Side-chain swaps in a nanobody against a Rhizophagus TLDc domain-containing protein

Target, a TLDc domain-containing protein from Rhizophagus: MFADCIDKSLKMIPYKFNLIFRASRDGNTAETFYNKCNNKGATIIVVKIKGTNQLVGGYNPLDWDGGPIFKNTRNSFIFIFNDYRNINTGKIGRVTDASHAVGCNPYWGPIFGNGNDIARHPDYGWRSKPKSFPNLNIPKSFEIDDYEAFQVVKNRF

Starting nanobody, numbered sequentially along the chain: QVQLQESGGGLVQPGGSLRLSCAASGSLPKRNVMGWYRQTPGNQRELVATIARPKRTTYADSLKGRFTISRENAENTVYLQMNSLKPEDTAIYYCKYTYYDGDGNSDDYWGQGTQVTVSS

Predicted structure:
């Protein structure tokens, strides 16, 4: 479901998306995220916001490794679909502070941006504060139905 | 704000064992990562091991099986058990404390170091 929405919205990308983590299937902890996602290359994280049709997420072109570390890249982006059934509701924002594009921390799970622009706080849950990425009007705090990680693999070279 | 005191270093024969400890004091956030690094003269500090929770550990690849990091319960003391020591393990061993607050601050604190010498 989530992967199909992302594929249709990113029609210029000749890539395959392999599901490697789903919180409802694998466990909703930082530990389970890193056990499944460490050293898998580029990934997309997709988060379904509870009580809405919104999807939020981000692209990490680097390895996850559990941290604690922030990683430098100019190729990370975050996104929101205000209604995942309508690709025209999608907005994408490329990282503006490359030195804080993607964060790893053993208590947090995946971190996008140093605001944190999208992350799950270990005490306060999922949140968004624009700083390292453009403001896409992602809800400041939210609960989720689920989140997933997809390995992004080139179809051919 | 965070003070780290290492202990347990010393002189040991090849094949011997040492147990290092690091006590952290001060006002300590609970979700920290502690670890051990080592440094030989003229080189950068290199990772030995880290621990976030008792079973959430990492090790330098070359040290797997010989060194064990541990942390009892929620205590602010970590240990490094070093077995089968070799002259190559001679170094200053530093304790490190890391905390990320979620507002862009990653607080890193280092201890003063404790010397480990493995004499042939």
């Amino acid at each position: 479901m989530f992967a199909d929405c992302i594929d249709k919205s990113l029609k210029m990308i000749p890539y395959k998306f392999n599901l490697i983590f789903r919180a409802s299937r694998d466990g909703n902890t930082a530990e389970t995220f890193y056990n499944k996602c460490n050293n898998k290359g580029a990934t997309i994280i997709v988060v379904k916001i509870k009580g809405t049709n919104q999807l939020v997420g981000g692209y990490n072109p680097l390895d996850w490794d559990g941290g604690p570390i922030f990683k430098n890249t100019r190729n990370s982006f975050i996104f929101i679909f205000n209604d995942y059934r309508n690709i025209n509701t999608g907005k994408i924002g490329r990282v503006t502070d490359a030195s804080h594009a993607v964060g790893c921390n053993p208590y947090w799970g995946p971190i996008f941006g140093n605001g944190n622009d999208i992350a799950r706080h270990p005490d306060y849950g999922w949140r968004s504060k624009p700083k390292s990425f453009p403001n896409l009007n992602i809800p400041k705090s939210f609960e989720i139905d689920d989140y997933e990680a997809f390995q992004v693999v080139k179809n051919r070279f | 704000q965070v003070q780290l005191q290492e202990s347990g270093g010393g002189l040991v024969q090849p094949g011997g064992s040492l147990r290092l400890s690091c006590a952290a004091s001060g006002s300590l956030p609970k979700r920290n990562v502690m670890g051990w690094y080592r440094q030989t003269p003229g080189n950068q500090r290199e990772l030995v091991a880290t621990i976030a929770r008792p079973k959430r550990t990492t090790y330098a690849d070359s040290l797997k099986g010989r060194f064990t990091i541990s942390r009892e319960n929620a205590e602010n003391t970590v240990y490094l058990q070093m077995n089968s020591l070799k002259p190559e393990d001679t170094a200053i061993y530093y304790c490190k404390y890391t905390y990320y607050d979620g507002d862009g601050n990653s607080d890193d604190y280092w201890g003063q170091g404790t010397q480990v010498t493995v004499s042939s």

All structures and binding effects described here were computed, not measured.

1. The first mutant carried V33→R in CDR1 and A52→K in CDR2. Both original residues lay against target P106 and Y107; V33 also touched P68, and the A52 backbone hydrogen-bonded to Y107. With these swaps, the binder was predicted to rank far below the starting design, which remained the current lead. No reliable bound arrangement emerged. Two long, charged side chains probably fitted poorly where small ones had met proline and aromatic rings.

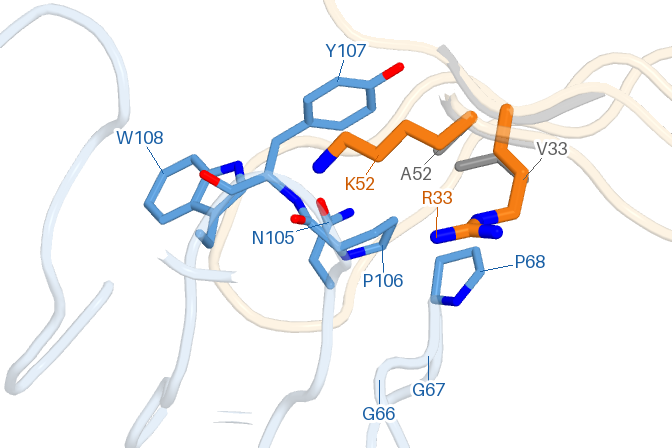
V33→R and A52→K laid onto the earlier pose near target P68, P106 and Y107, with old side chains gray, new ones orange and target residues blue. Only one of the repeated predictions is pictured each time, with dashes for its possible hydrogen bonds; a bond that most other predictions lack is treated as absent in the text.

2. R56→F in CDR2 was paired with Y100→I in CDR3. R56 had rested on target E31, while Y100 had touched F70, W108 and I111 and hydrogen-bonded to N114 and N116. Modelled affinity was higher than that of the current lead, and both swaps were kept. The binder shifted, placing F56 against target E31, Y34 and P106, and I100 against target P68, N105, P106 and Y107. Nonpolar packing around the prolines plausibly helped, though the two contributions could not be separated.

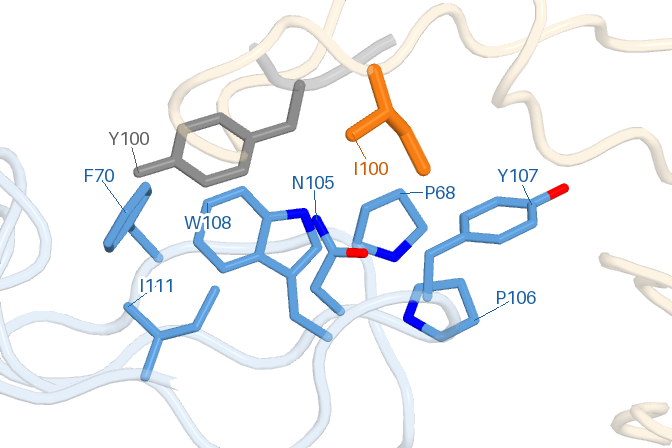
Y100→I among target P68, F70, P106, Y107 and W108.

3. I100→V shortened the side chain lying on target P68 and N105 through Y107, and D103→K reversed the charge of a residue that only grazed W108 and N116. The computed result was a large loss of binding relative to the current lead. The mutant could not be placed on the target with confidence, so reduced packing and the charge reversal both remained possible causes.

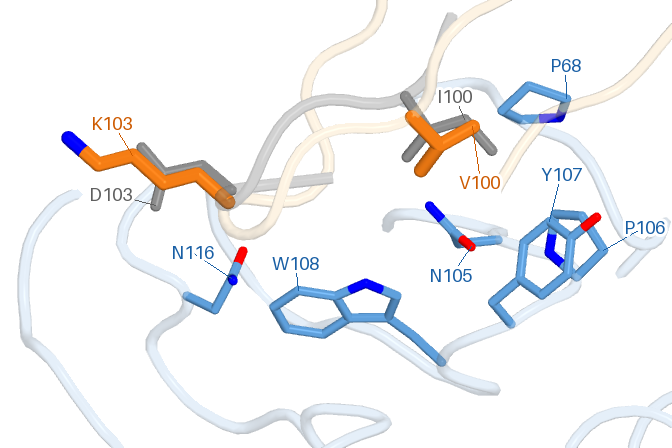
I100→V and D103→K near target P68, W108 and N116.

4. K55→R, F56→Y and I100→V came together. K55 had brushed target E31, F56 had covered E31, Y34 and P106, and I100 had spanned target P68 and N105 through Y107. Predicted binding suffered. R55 stayed peripheral and Y56 added a hydrogen bond to target N38, but V100 no longer reached P106 or Y107. The missing methyl group may have cost more than the new bond supplied.

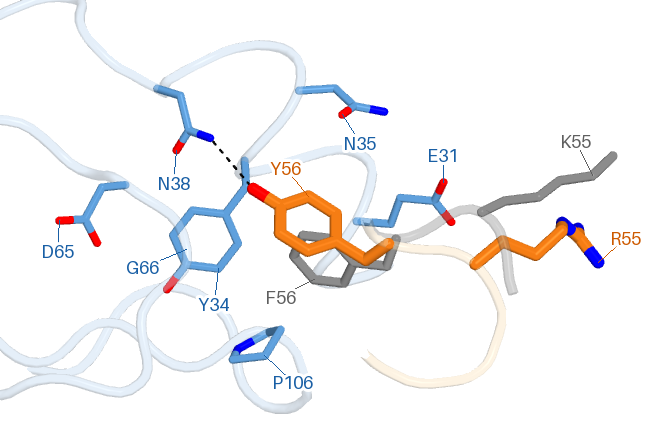
F56→Y and K55→R beside target E31, Y34 and N38.

5. P54→N replaced a residue with no lasting target contact, and G102→D one whose backbone hydrogen-bonded to target H121. Predicted affinity improved, and this mutant became the current lead. N54 bonded to the backbone of target P106 and touched Y107, while the D102 backbone engaged both H121 and R127. Binder K30 and D103 gained salt bridges to target D123 and R127, respectively. The added polar links apparently outweighed a few lost contacts and the approach of D102 to the like charge of target D123.

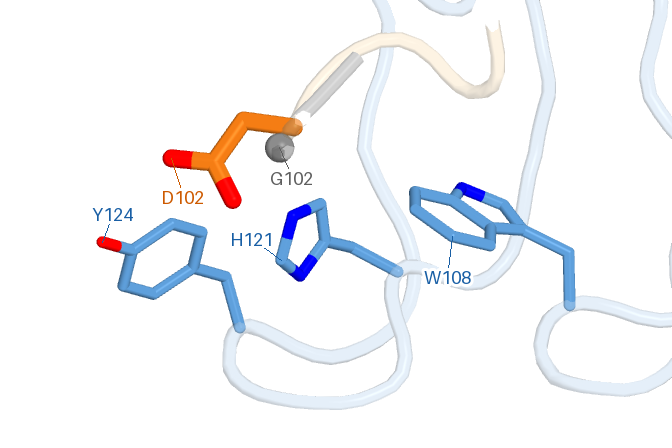
G102→D near target W108, H121 and Y124.

6. This mutant combined F56→Y, I100→F and G104→P. F56 had lain on target E31, Y34, G66 and P106, and I100 on target P68, N105, Y107 and W108; G104 had skimmed the surface around F70. Together the swaps strongly disfavored computed binding. Yet Y56 bonded to target N38, F100 kept the same neighbors, and P104 pressed against F70, W108 and I111. The salt bridge from binder K30 disappeared. A bulkier ring or a rigid proline may have strained CDR3 despite the added contact.

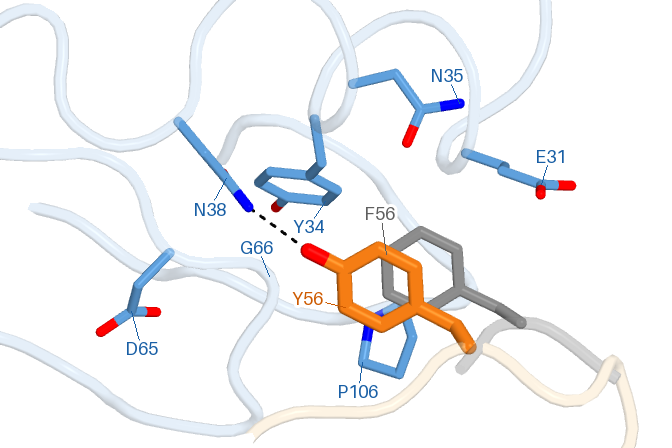
F56→Y beside target Y34, N38 and P106.

7. R31→I in CDR1 accompanied N105→G in CDR3. R31 had stretched along target Y107, W108 and P122 and formed a salt bridge with D123; binder N105 had touched target F70 and hydrogen-bonded to N114. The mutant was predicted to rank far below the current lead, and no dependable complex was obtained. Neither replacement could supply the original polar side-chain interaction, which offered a likely explanation.

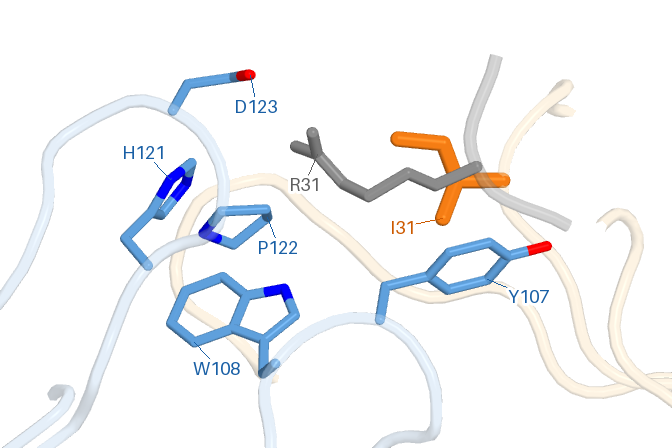
R31→I near target Y107, W108, P122 and D123.

8. T58→R lengthened a residue that had no consistent partner, and S106→F enlarged one resting on target P68. Modelled affinity seemed about the same as that of the current lead, so the pair was set aside. R58 formed a salt bridge with target D65 and bonded to the backbones of D65 and G67, while F106 covered P68, I69 and F70. Binder N105, however, lost its hold on target F70 and N114, perhaps cancelling those gains.

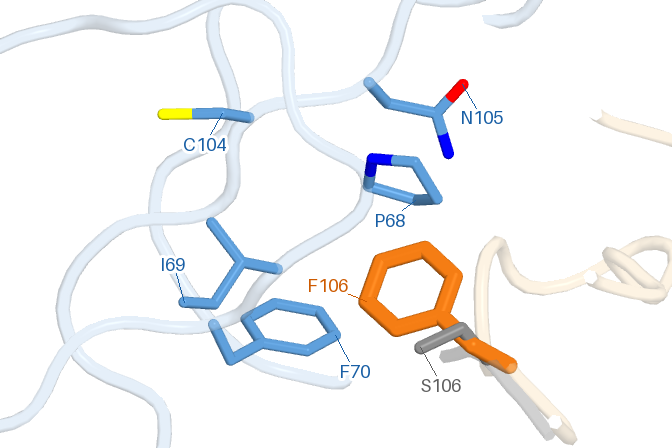
S106→F beside target P68, I69 and F70.

9. N54→W, T98→V and D103→W were made together. N54 had engaged target P106 and Y107, T98 had touched P68, and D103 had contacted G115 and N116 and formed salt bridges with R127 and K129. The outcome was a loss of predicted binding. W54 spread onto target E31 and Y34 and V98 stayed on P68, but W103 found no steady partner. Binder K30, R31 and F56 each lost a contact, suggesting that the large rings disturbed the wider fit.

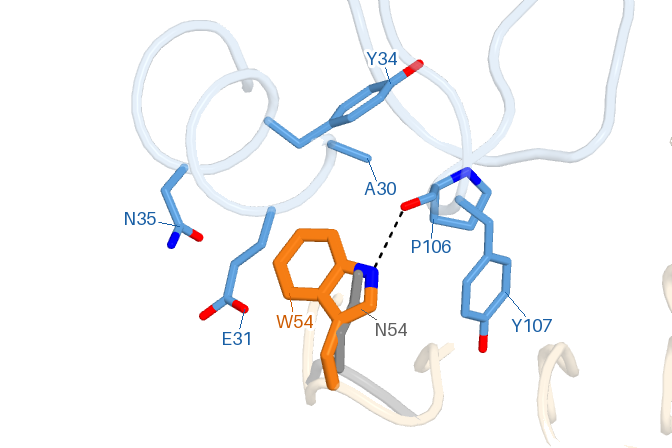
N54→W near target E31, Y34, P106 and Y107, with the old binder laid onto the new pose.

10. N54→G removed the side chain that met target P106 and Y107, and D102→P altered a residue whose backbone bonded to H121 and R127. With this pair, computed binding suffered. G54 made no lasting contact, and P102 retained only the bond to target H121. The thinner hydrogen-bond network was the probable cause.

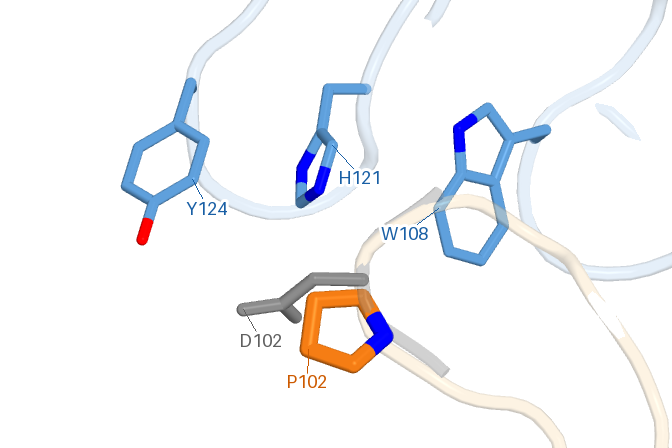
D102→P near target W108, H121 and Y124.

11. The next swaps were R53→I, I100→V and D102→F. The R53 backbone had bonded to target Y107, I100 had sat among target P68, N105, Y107 and W108, and the D102 backbone had bonded to H121 and R127. Predicted affinity was severely compromised. With no trustworthy bound structure, the loss could not be traced to a particular contact or swap.

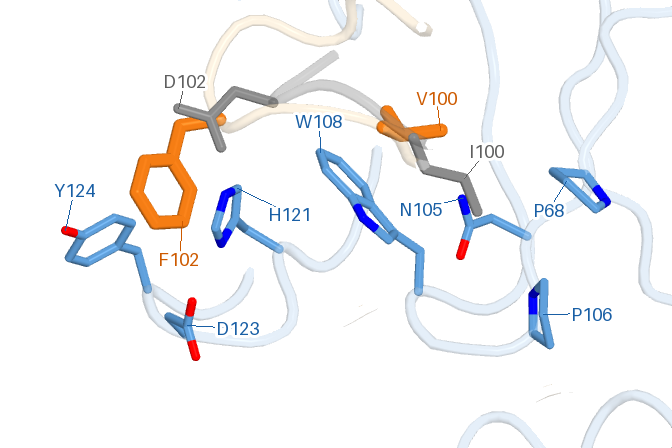
D102→F and I100→V near target P68, W108, H121 and D123.

12. I100→L moved the branch point of the side chain nestled against target P68, N105, Y107 and W108, and D103→Q neutralized the partner of R127 and K129. These swaps heavily disfavored modelled binding. L100 held only target P68, Q103 made glancing contacts, and binder D102 lost its bond to target H121. Since leucine and isoleucine are equal in size, the lost packing suggested that shape mattered at position 100.

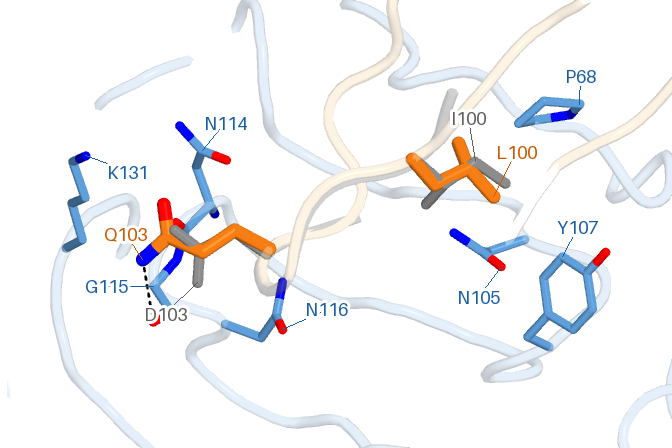
D103→Q and I100→L near target P68, Y107, N114 and N116.

13. F56→D, T58→S and N105→K were combined. F56 had covered target E31, Y34, G66 and P106, T58 had lacked a steady contact, and binder N105 had engaged target F70 and N114. The binder was expected to rank far below the current lead, and its position on the target was uncertain. An aspartate at 56 would give up aromatic packing and bring negative charge near target E31, although the lysine could also have contributed.

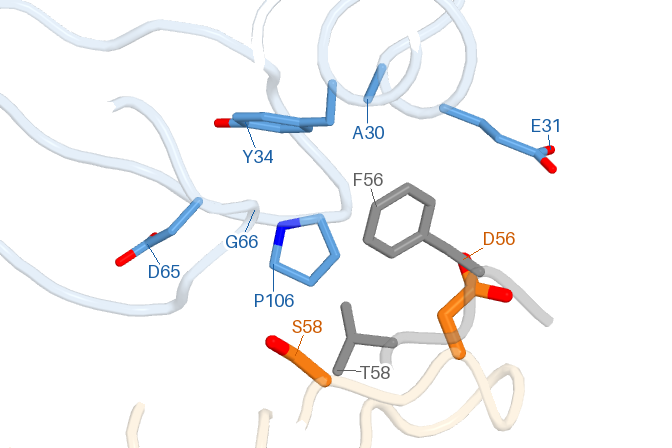
F56→D and T58→S near target E31, Y34, D65 and P106.

14. R53→M changed a residue bonded through its backbone to target Y107, and D103→T replaced the acid paired with R127 and K129. Computed binding was roughly at parity with the current lead, which was retained. M53 kept the backbone bond and added packing against Y107, T103 kept a backbone bond to target N116, and binder N105 gained a hydrogen bond to target H100. The salt bridges from position 103 thus appeared dispensable, or at least replaceable.

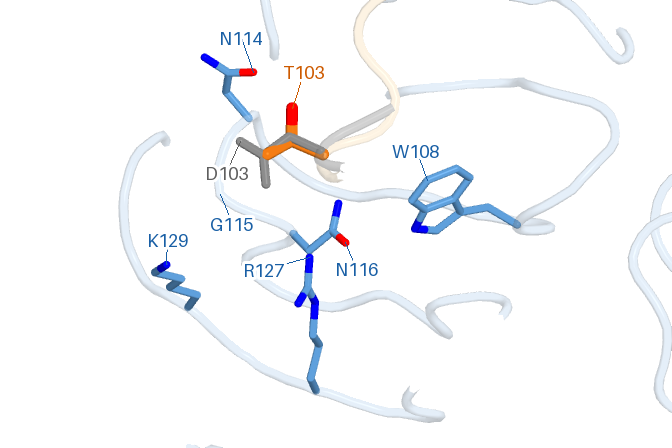
D103→T near target N116, R127 and K129.

15. R53→T, F56→Y and T98→S came next. R53 had bonded to target Y107, F56 had lain across E31, Y34, G66 and P106, and T98 had touched P68. Predicted binding suffered greatly. T53 hydrogen-bonded to Y107 and S98 still met P68, but Y56 slipped off E31 and Y34. Binder K30, R31 and N54 also lost links to target D123, W108 and P106, respectively. The damage seemed to be spread across CDR1 and CDR2.

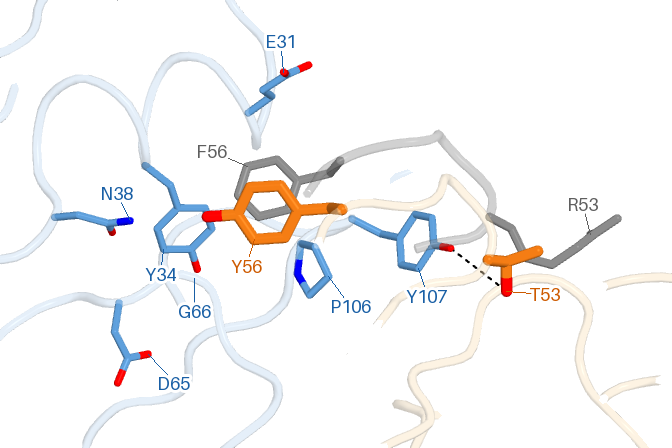
F56→Y and R53→T near target E31, Y34, P106 and Y107.

16. K30→R exchanged one basic partner of target D123 for another, and F56→Y added a hydroxyl to the ring on E31, Y34, G66 and P106. Modelled affinity was essentially unaltered, and neither swap was kept. R30 preserved the salt bridge, while Y56 bonded to target N38 and left G66. Tyrosine therefore looked tolerable, which pointed toward its companion swaps as the source of the earlier losses.

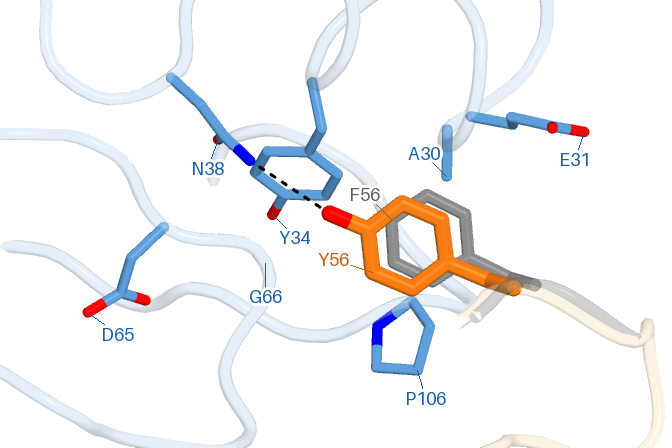
F56→Y among target E31, Y34, N38 and P106.

17. T58→R, at a position without steady contact, was joined by G104→A, where glycine had only skimmed target F70, N105 and W108. The pair favored predicted binding and entered the current lead. R58 lay along target D65 and G66 and bonded to the backbones of D65 and G67, while A104 settled against F70 and W108. Binder D103 lost its backbone bond to target N116. Because R58 had brought no net gain alongside F106, the alanine methyl meeting two aromatic rings was a plausible contributor, though it was never tested alone.

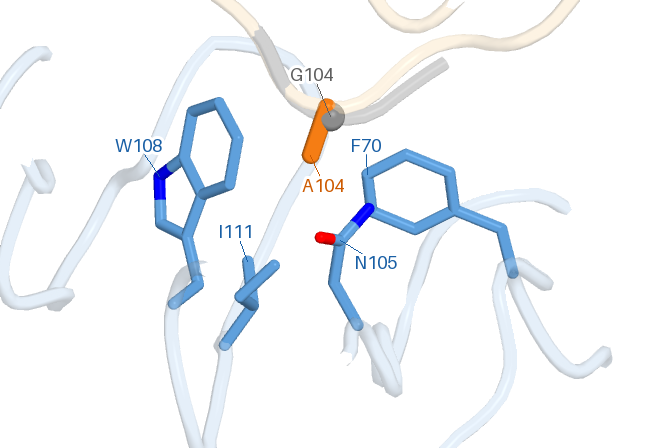
G104→A beside target F70, N105, W108 and I111.

18. This mutant carried R53→I, D101→Y and S106→F. R53 had made its backbone bond to target Y107, D101 had grazed W108, and S106 by now had no lasting contact. The binder was predicted to rank above the current lead, and all three swaps were kept. I53 retained the bond and added packing against Y107, F106 covered target P68, I69 and F70, and Y101 remained marginal. The extra nonpolar contact probably outweighed interactions lost by binder N54, I100 and D102.

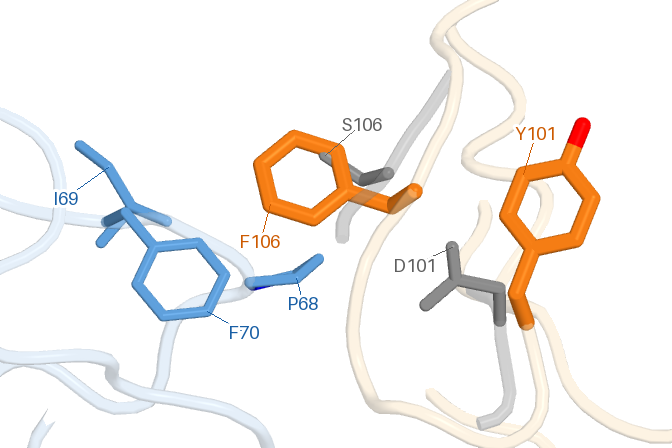
S106→F and D101→Y, shown with target P68, I69 and F70.

Mutant 18 was the best design overall, with a confidently modelled interface and predicted binding far better than at the start. It carried R53→I, P54→N, R56→F, T58→R, Y100→I, D101→Y, G102→D, G104→A and S106→F.

Final nanobody: QVQLQESGGGLVQPGGSLRLSCAASGSLPKRNVMGWYRQTPGNQRELVATIAINKFTRYADSLKGRFTISRENAENTVYLQMNSLKPEDTAIYYCKYTYIYDDANFDDYWGQGTQVTVSS

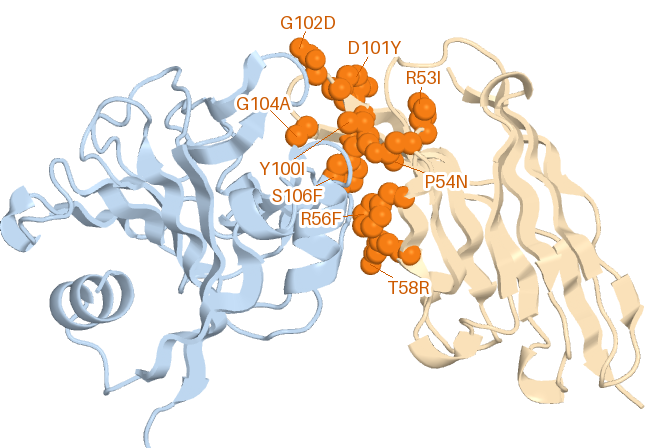
The whole final complex, with the target pale blue, the binder pale orange and side chains that differ from the start as orange spheres.

The predictions favored a binder that covered target P68, P106, Y107 and W108 with closely fitting, largely nonpolar side chains. Compact residues at binder 33, 52 and 98 and isoleucine at 100 formed this center. Around it, the favored arrangement had an aromatic ring at 56 against target Y34 and P106, a hydrophobic residue at 53 on Y107, alanine at 104 on W108, and phenylalanine at 106 across P68 through F70.

The favored polar contacts came from basic residues at binder 30 and 31 facing target D123, arginine at 58 facing D65, and asparagine at 105 facing N114. Backbone hydrogen bonds tied binder 32 and 53 to target Y107, and binder 102 to H121.

The predictions disfavored mutants with long charged residues at binder 33 and 52, an acid at 56, glycine or tryptophan at 54, proline at 102 or 104, or replacements for R31 and N105. Every mutant that exchanged I100 for valine, leucine or phenylalanine also fell behind. Because swaps always came in groups, these preferences remained inferences about individual positions, and new contacts often brought no predicted gain when others were lost elsewhere.